Interviewer: The site presents helices where aromatic and aliphatic side chains lie among charged ones, so a binder has to cover greasy surface without stranding a charge away from water. The target is the DNA mimic protein DMP19 C-terminal domain-containing protein from Verrucomicrobiaceae.

Its sequence is: MAVRFYWFKAELNNGGLPQYFWNSSGAFTADQIADLAKIGCQTESEILCSAARKLFGSVTPPTDTTERRTQIQAFYGTHPFNDDDDQERLLQLDGKDDLRSETSHLQDNQKAIAEALCAWFRSNSLFFTRLKDKP

The starting minibinder, 82 residues long, is: SILELLRGQQSEEEIERQISLMVEAGYSEAEIRAVLEGDDDNYENMFSFIEMLINAKNTAVERGDYESASEIRDLIERVFGP

Predicted structure:
Amino acid sequence: MAVRFYWFKAELNNGGLPQYFWNSSGAFTADQIADLAKIGCQTESEILCSAARKLFGSVTPPTDTTERRTQIQAFYGTHPFNDDDDQERLLQLDGKDDLRSETSHLQDNQKAIAEALCAWFRSNSLFFTRLKDKP
Amino acid sequence: SILELLRGQQSEEEIERQISLMVEAGYSEAEIRAVLEGDDDNYENMFSFIEMLINAKNTAVERGDYESASEIRDLIERVFGP
Repeated sequence: MAVRFYWFKAELNNGGLPQYFWNSSGAFTADQIADLAKIGCQTESEILCSAARKLFGSVTPPTDTTERRTQIQAFYGTHPFNDDDDQERLLQLDGKDDLRSETSHLQDNQKAIAEALCAWFRSNSLFFTRLKDKP
Repeated sequence: SILELLRGQQSEEEIERQISLMVEAGYSEAEIRAVLEGDDDNYENMFSFIEMLINAKNTAVERGDYESASEIRDLIERVFGP
């Protein structure tokens, strides 16, 4: 859970949702959707769900990296996506949805997501709960 | 502080070992202690602690020190849950 949120934040800030899905973090999209709902970030969970359905037709992107990248490339109708940050290639979408609205919402709310995650740990982690009870 | 909470649950030797692993990942001891001495209710400080643990685990894996990587993984799970 905590590790998934760390990579979700890192990938989202560096290259948005296209980078999140392109890199290994994309294999855990269904878990991340569930995690966002679990901590009370229902709107953000639904946004990630919507983005996954647009790109893959499912909230469960392929766990195999080659297959997931092939589906991303098929969605954008462009040449093979490389590892470089390549926002200009994403702009070659020929009127297709670039997930910019979804990315912007998630980026703008990352502080609120982090606060919800910390609040969830304070209430639900036995280690954190016991630590706070021992001044 | 995170440090005070860890002292309630661990020996000083265990804490110094964890600091040493984070130093091996490239953090200065001053940076590490600033995070550990920070508020345990602060989400930015919690996120910094998570980041240090993740990078220490990855560094241990890169060096083939799988015992240390496993110990850091177990710490993350104890502190933050599975």

How are the mutants judged?

Designer: All structures and effects here are computed, not measured experimentally. Each mutant is made from the best design so far, the working design, and compared with it.

Interviewer: Is the mutant with Leu5 to Ile, Ile54 to Pro and Arg78 to Lys going to bind worse?

Designer: Yes, it is predicted to be worse, with no reliable placement on the target. Beforehand, Leu5 in helix 1 rests on target Leu131, Ile54 in helix 4 meets target Tyr6, and Arg78 in helix 5 grazes target Phe127. Proline may distort helix 4, but the mutations cannot be separated.

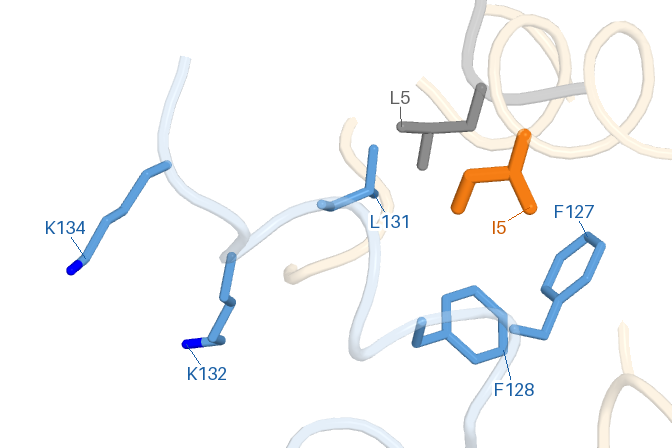
Binder Leu5 to Ile near target Phe127, Phe128 and Leu131, with the old side chain gray, the new one orange and target residues blue. Only one of the repeated predictions is pictured each time, with dashes for its possible hydrogen bonds; the text follows the consensus of the predictions, so the two can differ.

Interviewer: Would Leu5 to Val, Phe47 to Tyr and Phe49 to Met disrupt binding?

Designer: No, they greatly enhance predicted binding, and this becomes the working design. Val5 meets target Phe128 instead of Leu131. In helix 4, Tyr47 keeps the old ring's contacts with target Phe5, Tyr6, Lys9 and Leu117 and adds Ala114, while position 49 has no stable contact either way. Binder Ile54 also gains target Trp7, though binder Val79 loses its backbone hydrogen bond to target Ser125. The overall fit may be closer, but no single mutation can take the credit.

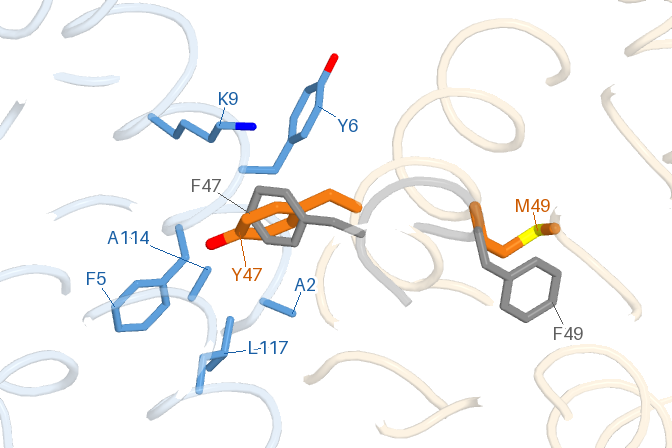
Binder Phe47 to Tyr and Phe49 to Met, with target Phe5, Tyr6, Lys9, Ala114 and Leu117.

Interviewer: Is Tyr47 to Glu a gain or a loss, in your view?

Designer: Seemingly a large loss in predicted binding, and no dependable pose emerges. Glutamate probably cannot replace the ring's broad packing against the largely nonpolar patch around target Phe5, Tyr6 and Leu117.

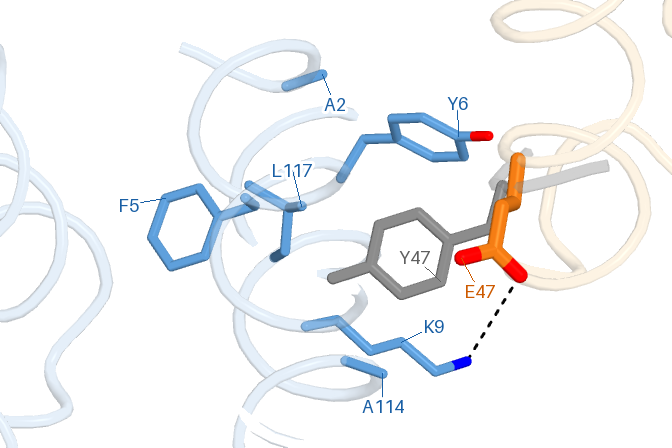
Binder Tyr47 to Glu beside target Phe5, Tyr6, Lys9 and Leu117.

Interviewer: Estimate whether Tyr43 to Phe together with Tyr47 to Glu improves, impairs or maintains binding.

Designer: It likely impairs it, by the predictions. The binder shifts, and position 43 in helix 4 trades target Lys111 and Glu115 for Ala2, Phe5 and Leu117. Glu47 forms a salt bridge with target Lys9, but binder Glu51 loses its hydrogen bond to target Tyr6. The setback is milder than with Glu47 alone, perhaps because Phe43 covers part of the vacated patch.

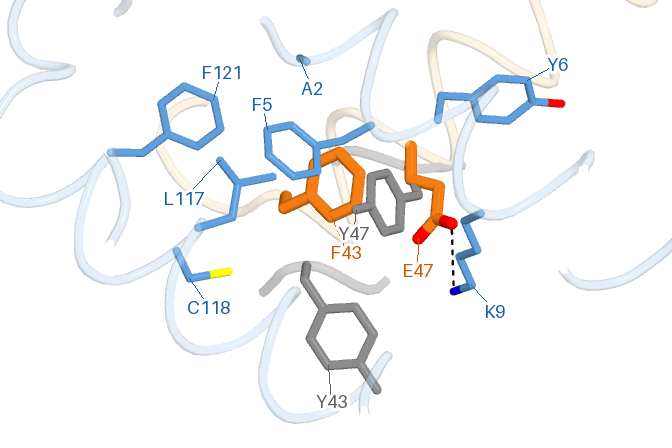
Binder Tyr43 to Phe and Tyr47 to Glu, with target Ala2, Phe5, Tyr6, Lys9 and Leu117.

Interviewer: Will the mutant with Tyr43 to Asp, Ile50 to Phe and Arg78 to Lys bind worse?

Designer: Yes, far worse in the modelling, and its placement is uncertain. In the working design, Tyr43 lies against target Lys111, Ala114 and Glu115, Ile50 in helix 4 meets target Ala2 and Tyr6, and Arg78 only brushes the surface. Aspartate might repel that glutamate, or phenylalanine might crowd its neighbours.

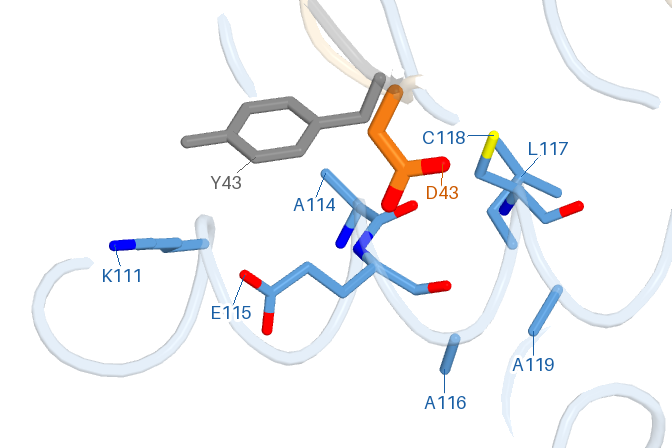
Binder Tyr43 to Asp, laid onto the earlier design's pose, near target Lys111, Ala114 and Glu115.

Interviewer: Would Tyr47 to Phe, Ile54 to Val and Ile76 to Lys disrupt binding?

Designer: Yes, predicted binding is severely disrupted, leaving no trustworthy pose. Position 47 loses its hydroxyl, and position 54 offers less bulk to target Tyr6 and Trp7. Ile76 in helix 5 hardly reaches target Val3, but a charge there could disturb the binder's own fold. Since Phe47 packs well in the starting design, the missing hydroxyl is unlikely to be the whole explanation.

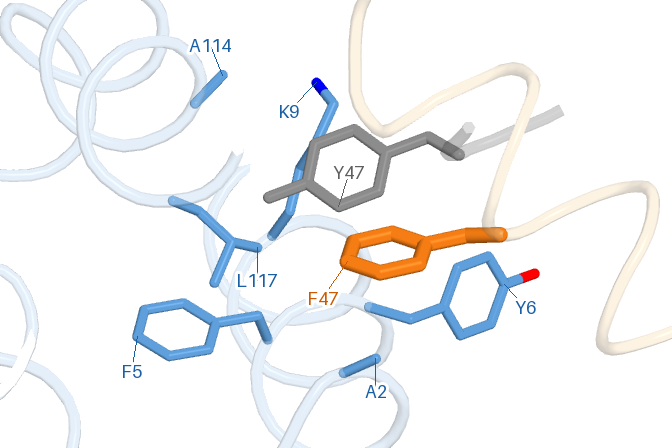
Binder Tyr47 to Phe among target Phe5, Tyr6, Lys9 and Ala114.

Interviewer: Is Glu51 to Ile a gain or a loss?

Designer: A heavy loss, as computed, with no convincing bound arrangement. From helix 4, Glu51 both leans on target Tyr6 and hydrogen bonds to it. Isoleucine's side chain cannot make that bond, which suggests the polar contact helps position the helix.

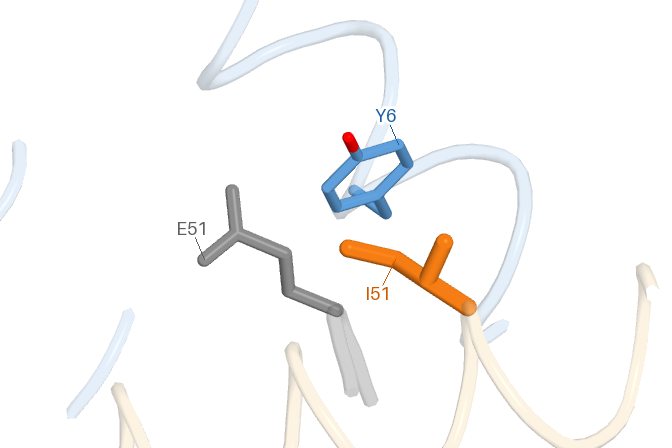
Binder Glu51 to Ile next to target Tyr6.

Interviewer: Estimate whether Ile32 to Val improves, impairs or maintains binding.

Designer: It is expected to improve it, so Val32 joins the working design. Neither side chain at this helix 3 position steadily touches the target, and binder Val79 loses contact with target Phe128. The contacts do not explain the gain.

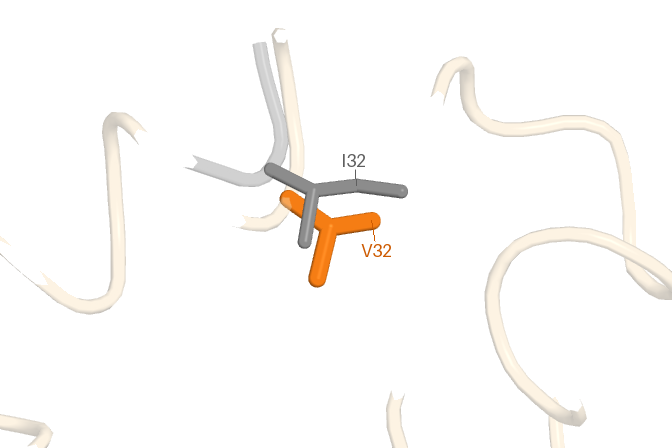
Binder Ile32 to Val, with no target residue close enough to be drawn.

Interviewer: Is the Pro82 to Thr mutant going to bind worse?

Designer: Yes, the prediction is worse. At the binder's tail, the Pro82 backbone hydrogen bonds to target Arg4 and to the backbone of target Met1, whereas threonine only skims both. Proline's ring restricts the chain and may hold the tail where those bonds can form.

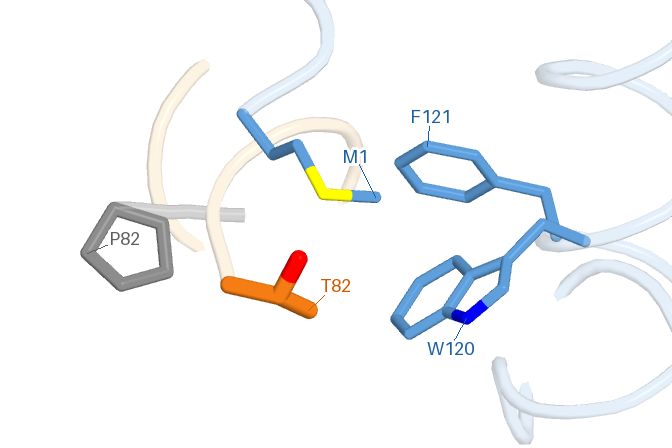
Binder Pro82 to Thr, with the old binder laid onto the new pose, near target Met1, Trp120 and Phe121.

Interviewer: Would Gly8 to Trp, Tyr43 to Gln and Pro82 to Gln disrupt binding?

Designer: Yes, modelled binding suffers badly. In helix 1, where Gly8 grazes target Phe127, Trp8 reaches target Lys134. Gln43 hydrogen bonds to the backbone of target Glu115 but gives up Lys111, and Gln82 loses the tail's hydrogen bonds. The new contacts apparently cannot repay what is lost, though each mutation's share is unknown.

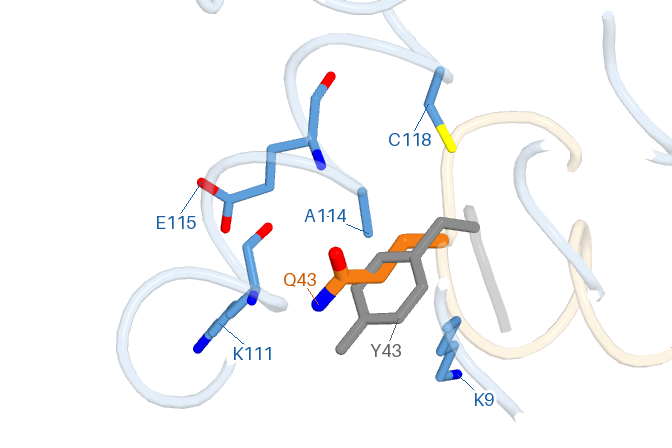
Binder Tyr43 to Gln beside target Lys111, Ala114 and Glu115.

Interviewer: Do you see Gln9 to Pro with Ile54 to Leu as a gain or a loss?

Designer: Seemingly a gain in predicted binding, and both enter the working design. Pro9, in the loop after helix 1, keeps the contact with target Phe127. Leu54 retains target Tyr6 and Trp7 and adds Val3. Elsewhere, binder Glu4 gains a backbone hydrogen bond to target Arg130, and binder Phe80 meets target Phe128. A stiffer loop, a better fitting aliphatic side chain, or both could be responsible.

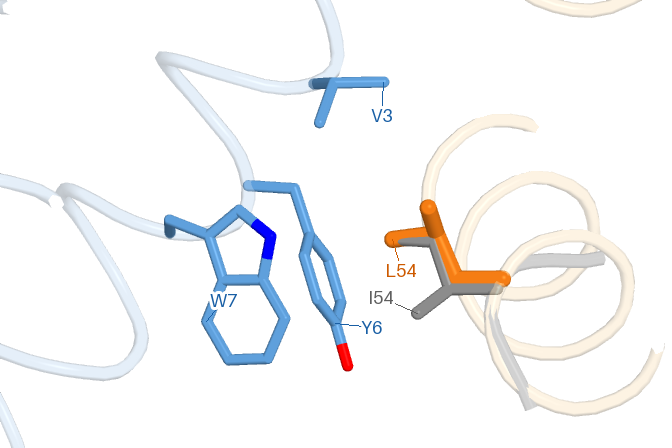
Binder Ile54 to Leu with target Val3, Tyr6 and Trp7.

Interviewer: Does Pro9 to Tyr improve, impair or maintain binding, by your estimate?

Designer: It is predicted to impair it sharply. Tyrosine leaves target Phe127 and scarcely reaches Thr129. The binder shifts, and helix 1 loses contacts with target Arg130 and Leu131. The large ring probably fits this loop less well than proline or the original glutamine.

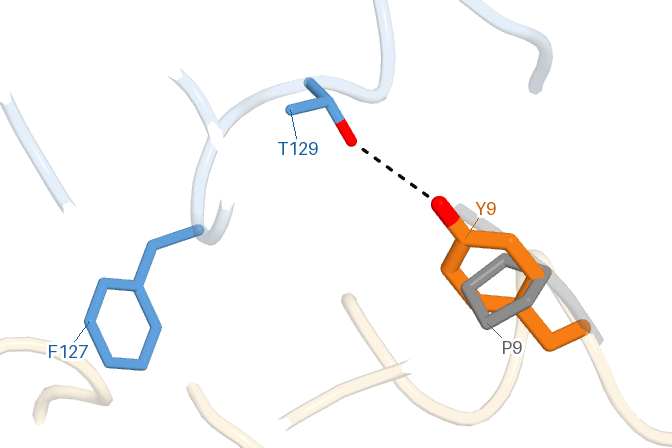
Binder Pro9 to Tyr near target Phe127 and Thr129.

Interviewer: Will the Tyr43 to Lys mutant bind worse?

Designer: Yes, much worse by prediction, with no well-defined pose. Lysine could in principle pair with target Glu115, but target Lys111 is also close. The tyrosine ring seems to exploit the nonpolar stems of those charged residues, along with target Ala114, and a flexible cation is a poor substitute.

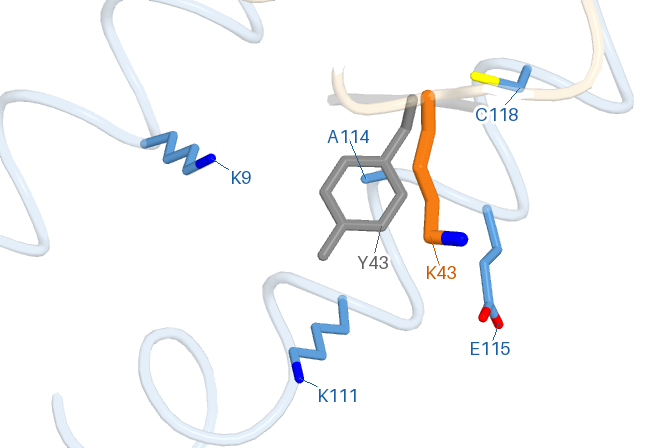
Binder Tyr43 to Lys beside target Lys111, Ala114 and Glu115.

Interviewer: Would Val5 to Leu and Pro9 to Leu disrupt binding?

Designer: Yes, computed binding is strongly disrupted. Val5 touches target Phe127, Phe128 and Leu131, while Leu5 keeps only the phenylalanines. Leu9 comes away from target Phe127, and binder Glu4 loses target Arg130 and Leu131. Extra bulk or a looser loop may unseat helix 1, even though both replacements are hydrophobic.

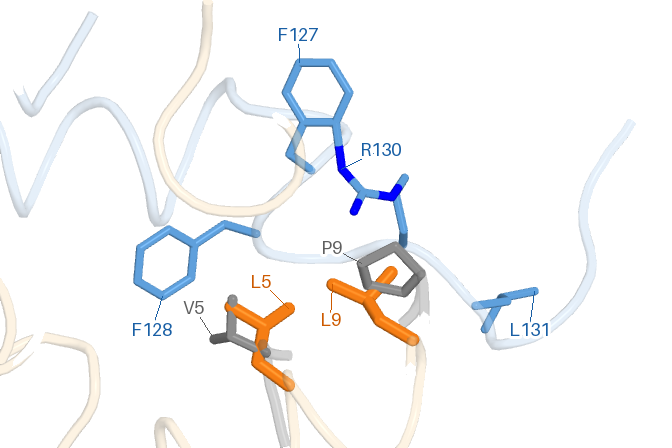
Binder Val5 to Leu and Pro9 to Leu, with target Phe127, Phe128, Arg130 and Leu131.

Interviewer: Is Val5 to Asp a gain or a loss?

Designer: A large predicted loss. Aspartate makes only glancing contact with target Phe127 and Phe128, the binder shifts, and its Glu4 and Pro9 lose their contacts. Aspartate is close to valine in size, so the likely problem is pressing a charge against a greasy surface.

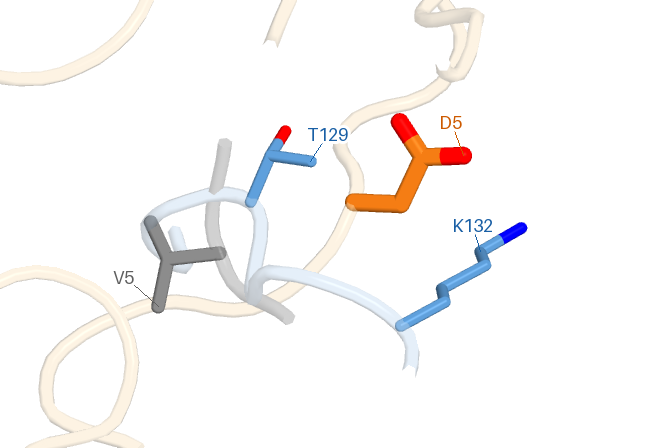
Binder Val5 to Asp, with the old binder laid onto the new pose, near target Thr129 and Lys132.

Interviewer: Estimate whether Glu4 to Asp with Arg7 to Tyr improves, impairs or maintains binding.

Designer: The pair is expected to impair it greatly. In helix 1, Asp4 still touches target Leu131 but loses the hydrogen bond to target Arg130. Arg7 brushes that same arginine, while Tyr7 has no lasting contact. The lost bond comes from the binder's backbone, so the effect is probably indirect, perhaps through aspartate's weaker preference for helices. Neither mutation appears alone.

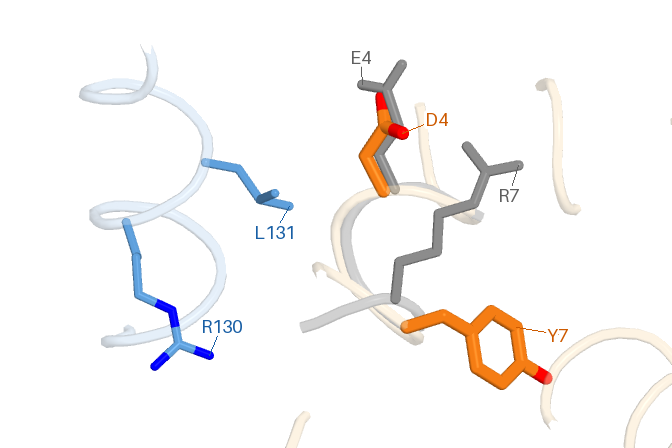
Binder Glu4 to Asp and Arg7 to Tyr, with target Arg130 and Leu131.

Interviewer: Which design comes out best overall?

Designer: The one carrying Leu5 to Val, Gln9 to Pro, Ile32 to Val, Phe47 to Tyr, Phe49 to Met and Ile54 to Leu. It is predicted to bind far better than the start, with a confidently modelled interface.

Its sequence is: SILEVLRGPQSEEEIERQISLMVEAGYSEAEVRAVLEGDDDNYENMYSMIEMLLNAKNTAVERGDYESASEIRDLIERVFGP

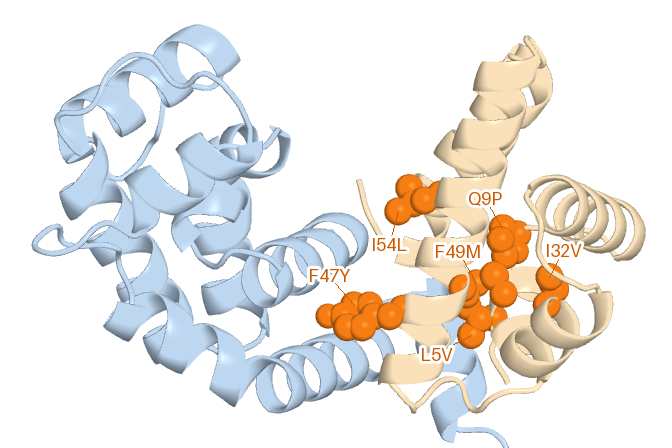
The whole final complex, with the target pale blue, the binder pale orange and side chains that differ from the start as orange spheres.

Interviewer: What does this target want from a binder?

Designer: The predictions favor a helix 4 with aromatic rings at 43 and 47: Tyr43 across target Lys111, Ala114 and Glu115, and Tyr47 against target Phe5, Tyr6 and Leu117. Binder Glu51 supplies a hydrogen bond to target Tyr6, while the binder's aliphatic Ile50 and Leu54 cover the surface around it.

On the patch formed by target Phe127, Phe128 and Leu131, they favor compact nonpolar residues, binder Val5 and Pro9, with the backbone of binder Glu4 reaching target Arg130. At the tail they favor Pro82, whose backbone bonds to target Met1 and Arg4. Binder Val32 is preferred too, for no evident interface reason.

In the binder, they disfavor charge at 5, 43 or 47, a bulky ring at 9, and trading Glu51's hydrogen bond for a purely greasy side chain. Proline within helix 4 and aspartate at 4 also look risky, though that evidence comes only from combined mutations.